# Substitutions in a minibinder against a (2Fe-2S) ferredoxin domain

The target is a (2Fe-2S) ferredoxin domain-containing protein from Nitrobacteraceae, possibly a single domain of it.

Target sequence: MASKPVVTARLRRASPVLVCKKCLGRIDDGKALRKSLKSDLKRRSAKQDVKSPRVVLTSCLGICPKRAVVVANAATLQNGQYLLLSGADASAEAVTALMPDRVP

Starting 69-residue minibinder: EDEEEIERLIREIAQEIMEDADFSSSSSSSSGSSSAFERFVREMLKKTKGMSRRQIALKALQFFEELQQ

The two are predicted to dock like this:
């Protein structure tokens, strides 16, 4: 019968995902890749109970491949890695690496 | 010229961090929030002097995570 008082808490936003804008502009399906990346990030964020990360278009991150898009976030950078995405179909695998499951 | 590109990188990341932070969203229509942005950029430039772009990006993202804690 007695309910606990309502306590509000804000959802934390996942770390921003950095995407090299020059690399993105070089591939044919860059708009599709960006869209798929945002969608996959949103879906994974909901499963982890966090706000979807923002996709930040940045200047060069230190490497600029001609036929892939450089993507990184705090998790991949802590491992010393950049993700290289060749097209929109790589988005789902990339998001798994960007937002790995946490160990409780 | 490298310094300008590094500053641009920091500003691009900081823009997203500061716009998403709760303290800036609690300010209704103040344009004064740009001074907090500029202070943050200045501090990041100071703390990341001599760092690679990877190190700078990581540092900025780690700061974002600290604000969330």
């Amino acid at each position: 019968m007695a309910s606990k008082p309502v306590v509000t808490a804000r959802l934390r936003r996942a770390s921003p995902v950095l995407v090299c804008k020059k690399c993105l502009g070089r591939i044919d399906d860059g708009k599709a890749l960006r869209k798929s990346l945002k969608s996959d990030l949103k879906r994974r964020s909901a499963k982890q109970d966090v706000k979807s990360p923002r996709v930040v278009l940045t200047s060069c991150l230190g490497i600029c491949p001609k036929r892939a898009v450089v993507v990184a976030n705090a998790a991949t950078l802590q491992n010393g890695q950049y993700l290289l995405l060749s097209g929109a179909d790589a988005s789902a695998e990339a998001v798994t690496a960007l937002m790995p499951d946490r160990v409780p | 010229e490298d310094e300008e590109e590094i500053e641009r990188l920091i500003r691009e990341i900081a823009q997203e961090i500061m716009e998403d932070a709760d303290f800036s969203s609690s300010s209704s229509s103040s344009s004064g929030s740009s001074s907090a942005f500029e202070r943050f950029v200045r501090e990041m430039l100071k703390k990341t002097k001599g760092m690679s772009r990877r190190q700078i990006a990581l540092k900025a993202l780690q700061f974002f995570e600290e604000l969330q804690q």

All structures here are modelled, and all effects on binding are predicted from them rather than measured.

The binder docks through helices 1 and 3. On helix 1, Leu9 and Ile13 rest on target Thr58 and Leu18, while Glu12, Glu16 and Asp20 pair with basic target side chains. On helix 3, Arg54, Leu58 and Leu61 cover a surface running from target Tyr82 and Leu77 to Pro16, and binder Phe64 and Gln68 reach target Arg13.

Each variant is made from the best design so far, and its substitutions carry forward only if it ranks higher.

## 1. E12A/D20G/A57L

Binder Glu12 forms a salt bridge with target Lys21 and hydrogen-bonds to the target's Ser59 backbone. Binder Asp20 pairs with target Arg13 and Arg54, and binder Ala57 grazes target Leu18, Leu61 and Leu77. The variant's predicted engagement with the target fades. It has no reliable placement, perhaps because charge pairing is lost or the larger leucine crowds the interface.

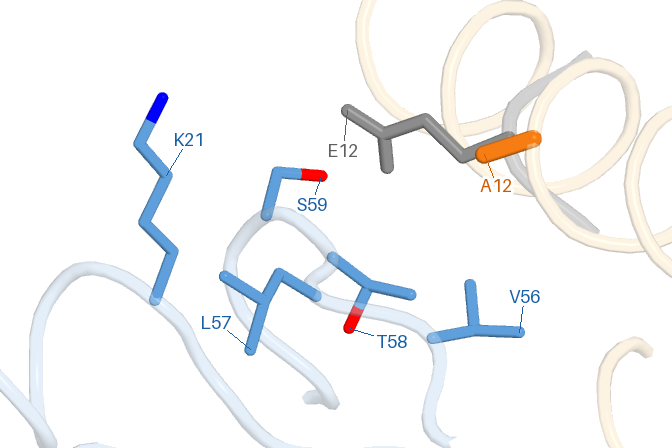
E12A near target Lys21, Thr58 and Ser59, with the old side chain gray, the new one orange and target residues blue. Here and below, any dashes link polar atoms that lie close in one sampled model; the description keeps to bonds found in a majority of the models.

## 2. L61T

Binder Leu61 nestles among target Pro16, Leu18, Asn73 and Ala74. L61T weakens predicted binding, and the docking becomes uncertain. Threonine is shorter, more polar and less suited to a helix, so it probably fills this largely nonpolar site poorly.

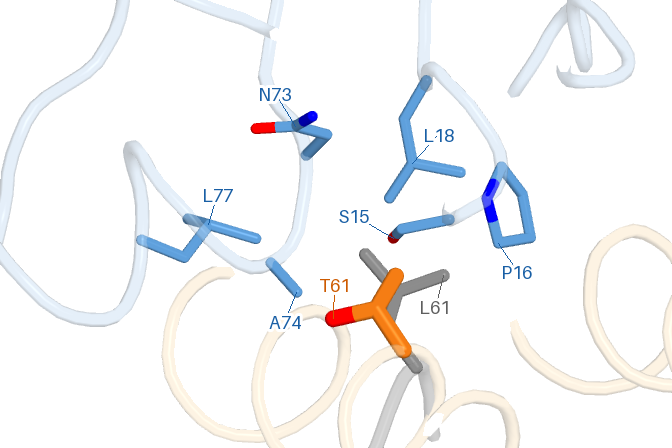
L61T among target Pro16, Leu18, Asn73 and Ala74.

## 3. E16W/Q68T/Q69Y

Binder Glu16 pairs with target Arg54 and lies against target Val56. Binder Gln68 hydrogen-bonds to the target's Arg13 backbone, and binder Gln69 brushes target Arg12. With these substitutions, the binder is expected to rank below the best design so far. No dependable pose emerges. Tryptophan may be too bulky, or threonine too short to reach the backbone.

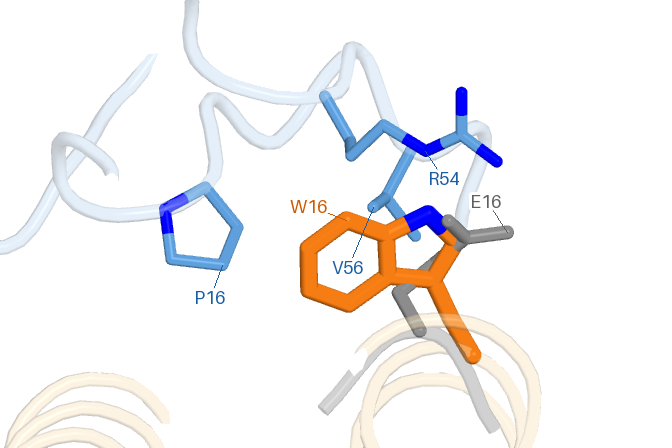
E16W near target Pro16, Arg54 and Val56.

## 4. S24L

Binder Ser24, on helix 1, makes no lasting contact with the target. The S24L change seems to do nothing to predicted binding and is not kept. Leucine also stays off the interface, which may explain the tie. Binder Asp20 loses its salt bridge to target Arg54 at no evident cost.

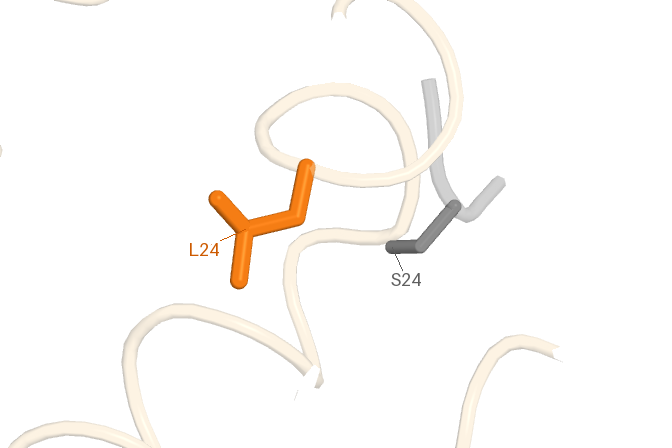
S24L, with the old binder laid onto the new pose and no target residue close enough to draw.

## 5. E5L/I13L/L61M

Binder Glu5 skims target Ser59 and Cys60, binder Ile13 rests on target Leu18, and binder Leu61 fills the site around target Pro16 and Ala74. If these substitutions go ahead, the best design so far is predicted to remain the better binder by far. The variant's placement is unresolved. All the new side chains are hydrophobic, which suggests that shape matters too, although none can be blamed individually.

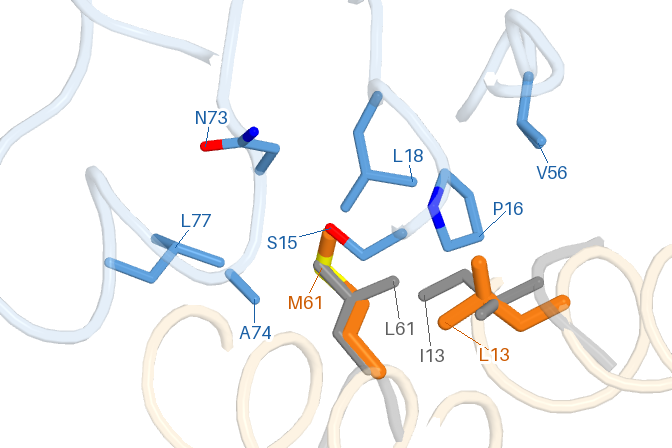
L61M and I13L near target Pro16, Leu18, Val56 and Ala74.

## 6. E12T/L58T/L61S

Binder Glu12 pairs with target Lys21, binder Leu58 lies on target Leu77 and Gln78, and binder Leu61 occupies the neighbouring site. The variant's modelled engagement fades sharply, and it finds no convincing pose. Small polar residues probably strip helix 3 of its hydrophobic grip while helix 1 loses a complementary charge.

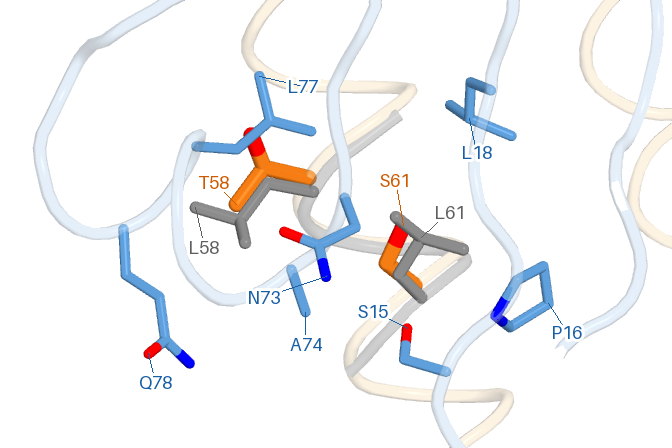
L61S and L58T, laid onto the earlier design's pose, near target Pro16, Leu18, Leu77 and Gln78.

## 7. F64Y

Binder Phe64 lies against target Arg13, Ser15 and Pro16. F64Y has no appreciable effect on predicted binding and is set aside. The tyrosine holds no consistent target contact, so the original ring's packing may contribute little here.

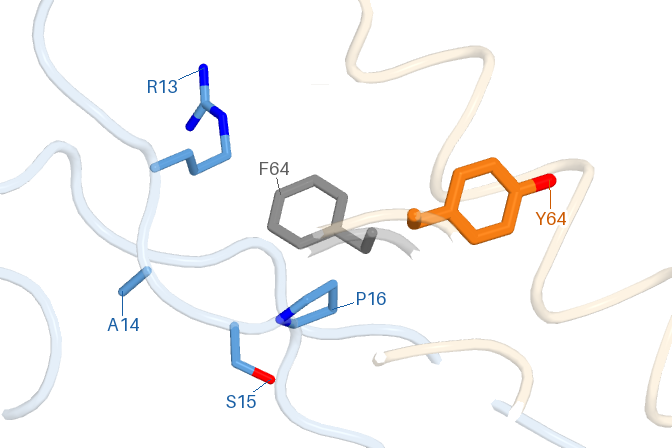
F64Y beside target Arg13, Ala14, Ser15 and Pro16.

## 8. E5K/F64Y/Q68A

Binder Glu5 lightly meets target Ser59 and Cys60, while binder Phe64 and Gln68 engage the loop carrying target Arg13. With these substitutions, the binder is predicted to rank below the best design so far. Its contacts cannot be assigned reliably. Since F64Y alone is neutral, suspicion falls on the charge reversal or on removing the glutamine's hydrogen-bonding amide.

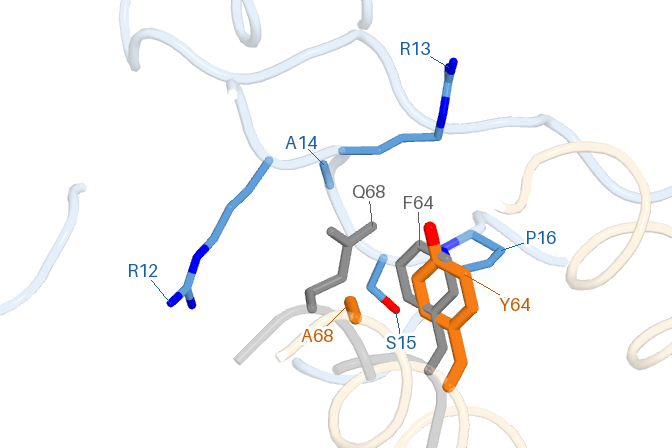
F64Y and Q68A along target Arg12 to Pro16.

## 9. E16W/R53I/Q62N

Binder Glu16 pairs with target Arg54, binder Arg53 leans on target Leu61, and binder Gln62 just reaches target Gln78. The change seems to hurt predicted binding, leaving no well-defined pose. Both variants containing Trp16 fare worse, hinting that bulk is unwelcome there, but neither isolates it.

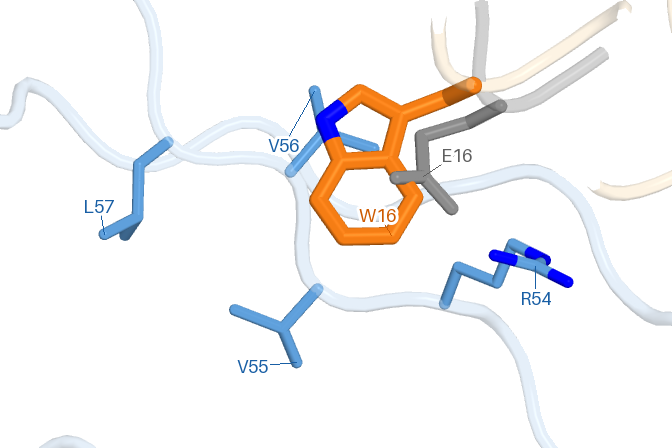
E16W beside target Arg54 to Leu57.

## 10. E16G/S24L/R54A

Binder Glu16 contacts target Arg54 and Val56, and binder Ser24 is off the interface. The binder's own Arg54 lies across target Leu77 and Tyr82. If these substitutions go ahead, the starting design is expected to be outperformed, so this variant becomes the best design so far.

Gly16 and Ala54 only graze the target, and Leu24 stays clear of it. Binder Phe64 leaves target Pro16, and binder Gln68 loses its backbone hydrogen bond. The contacts do not explain the gain. Smaller side chains might ease the fit, and the Glu16 salt bridge appears dispensable.

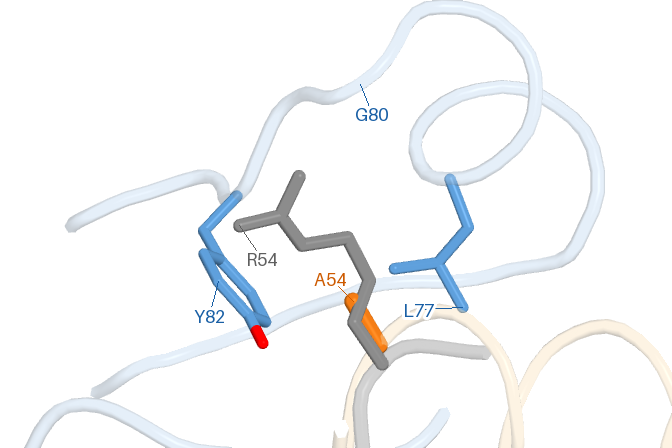
R54A near target Leu77, Gly80 and Tyr82.

## 11. R8K/D22E/E43Y

Binder Arg8 brushes target Ser59, binder Asp22 now pairs with target Arg10, and binder Glu43 sits off the interface on helix 2. The variant's predicted engagement remains steady, so it is not kept.

Glu22 preserves the salt bridge, and Lys8 settles against target Ser59 but near the like charge of target Lys21. Binder Phe64 and Gln68 recover their contacts with target Pro16 and Arg13. Repulsion may offset these gains.

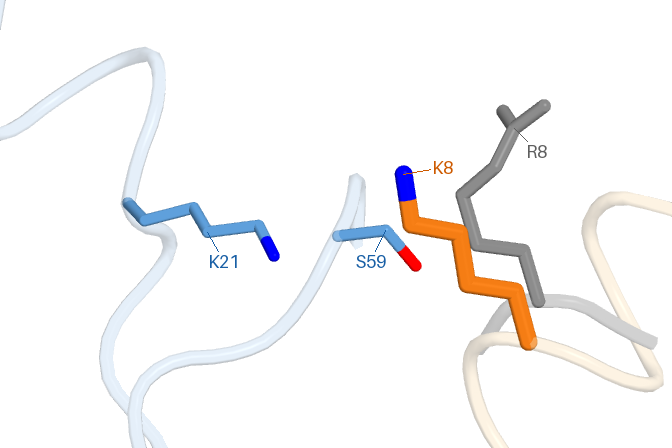
R8K near target Lys21 and Ser59.

## 12. A21I/I56A/F64Y

In the best design so far, binder Ala21, Ile56 and Phe64 all lack persistent target contacts. A21I/I56A/F64Y improves predicted binding and carries forward.

Tyr64 rests on target Pro16, while Ile21 and Ala56 remain off the interface. Binder Glu19 gains a salt bridge to target Arg54, binder Phe23 meets target Arg10, and binder Glu65 hydrogen-bonds to target Ser15. Binder Arg53 loses a hydrogen bond to the target's Cys60 backbone. The substitutions may jointly adjust how the helices sit, since F64Y alone is neutral in the starting design.

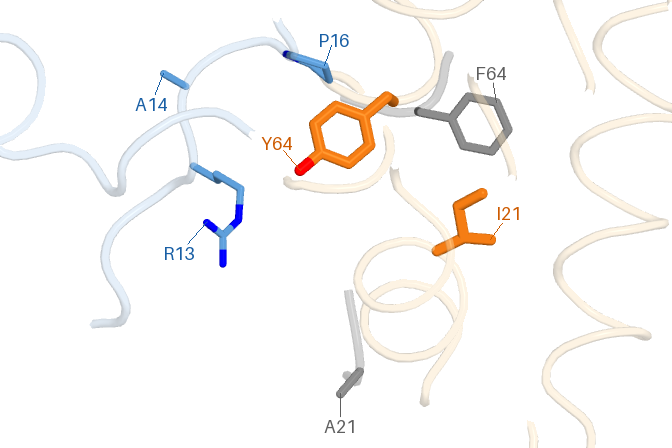
F64Y and A21I with target Arg13, Ala14 and Pro16.

## 13. L9V

Binder Leu9 touches target Thr58 and Leu61. With L9V, the binder is expected to rank alongside the best design so far, and leucine stays. Valine keeps the contact with target Leu61 but not Thr58, and binder Phe23 leaves target Arg10. A smaller hydrophobic residue apparently suffices.

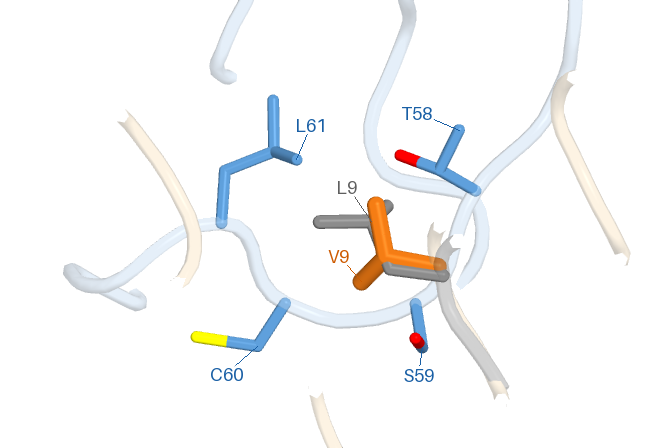
L9V beside target Thr58 to Leu61.

## 14. E19D

Binder Glu19 forms a salt bridge with target Arg54. The E19D change seems to make no difference to predicted binding and is dropped. The shorter aspartate scarcely reaches the arginine, suggesting that this bridge adds little.

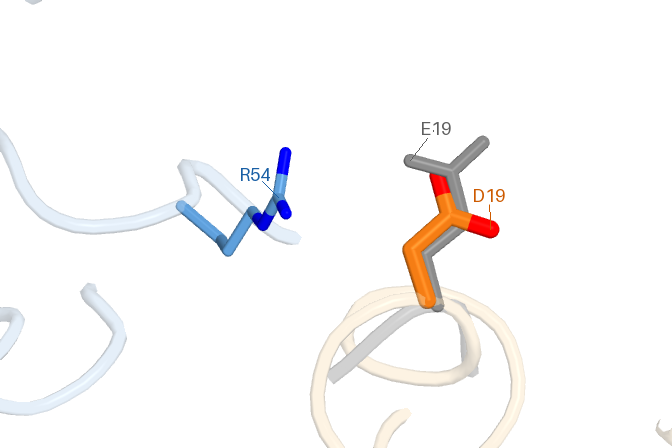
E19D near target Arg54.

## 15. A54R/Q62L/Q68G

Binder Ala54 lightly touches target Leu61, Leu77 and Tyr82, binder Gln62 grazes target Gln78, and binder Gln68 hydrogen-bonds to the target's Arg13 backbone. If these substitutions go ahead, the best design so far is predicted to remain the better binder.

The restored arginine again covers target Leu77 and Tyr82, Leu62 only skims the target, and Gly68 loses contact. The cost may come from glycine loosening the helix end and its hydrogen bond, or from returning a large cation to an already basic interface.

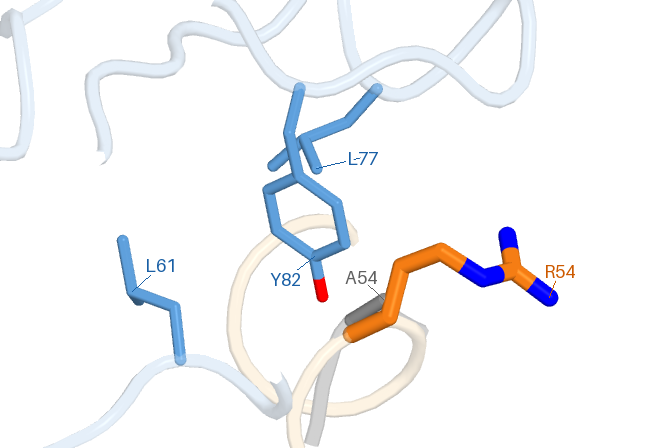
A54R near target Leu61, Leu77 and Tyr82.

## 16. I13T/L58S/Y64T

Binder Ile13 rests on target Leu18, binder Leu58 on target Ala74, Leu77 and Gln78, and binder Tyr64 on target Pro16. The variant's computed engagement fades steeply.

The pose shifts. Thr13 and Thr64 keep their predecessors' partners, and Thr64 adds a hydrogen bond to target Ser15, but Ser58 retains only target Leu77. Binder Ile17 and Asp20 gain contacts as binder Glu12, Phe23 and Glu65 lose some. The new contacts probably cannot replace the hydrophobic surface removed.

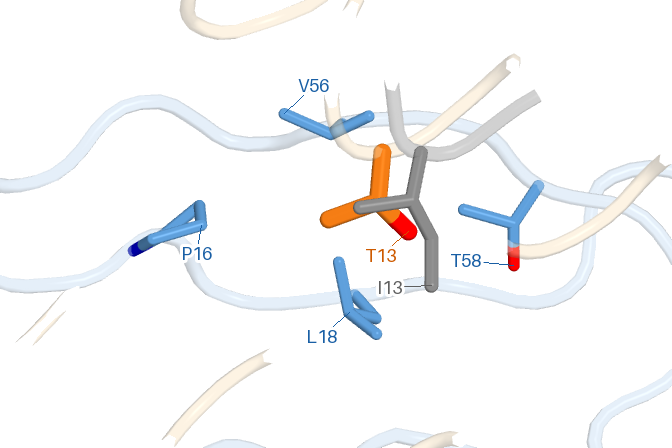
I13T near target Pro16, Leu18, Val56 and Thr58.

## 17. D22E

Binder Asp22 has no stable target partner in the best design so far. D22E improves predicted binding and is kept. Glu22 has no stable partner either, so contacts do not account for the result. Glutamate's greater helix preference may help, though the tie in variant 11 suggests that any benefit depends on the surrounding sequence.

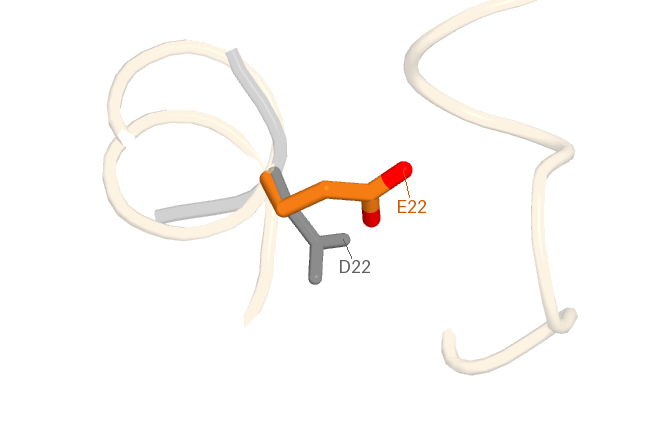
D22E, with no target residue close enough to draw.

## The best design overall

Variant 17 carries E16G/A21I/D22E/S24L/R54A/I56A/F64Y. It is predicted to bind far better than the starting design, with a confidently modelled interface.

Final sequence: EDEEEIERLIREIAQGIMEDIEFLSSSSSSSGSSSAFERFVREMLKKTKGMSRAQAALKALQFYEELQQ

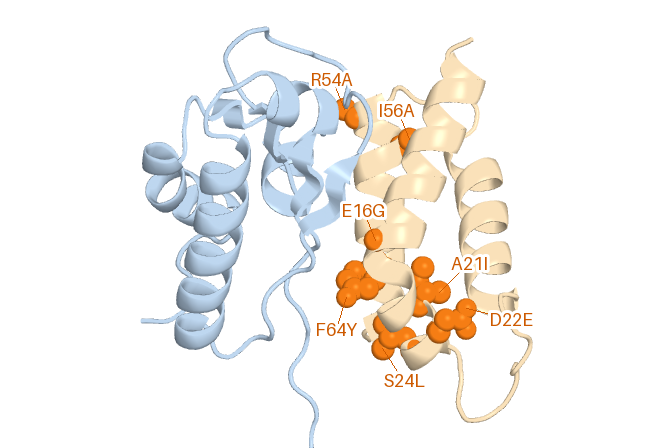
The final complex, with the target pale blue, the binder pale orange and side chains that differ from the start as orange spheres.

## What this target wants

The predictions favor a hydrophobic centre, with binder Ile13, Leu58 and Leu61 covering target Pro16, Leu18, Ala74 and Leu77. The case for leucine at binder position 61 is clearest, because a lone substitution tests it. Nearby, position 9 accepts leucine or valine.

Around that centre, the favored designs keep acidic Glu12 facing target Lys21, Asp20 facing target Arg13 and Arg54, an aromatic ring at binder position 64, and Gln68 near the target's Arg13 backbone. They also have small residues at binder positions 16 and 54. These preferences rest mostly on combined substitutions. Positions off the interface can matter too, as binder Glu22 shows.

The predictions argue against small polar residues in the hydrophobic centre and, more tentatively, against tryptophan at binder position 16 or shortening binder Glu12 and Gln68. They favor preserving the central fit over collecting peripheral salt bridges.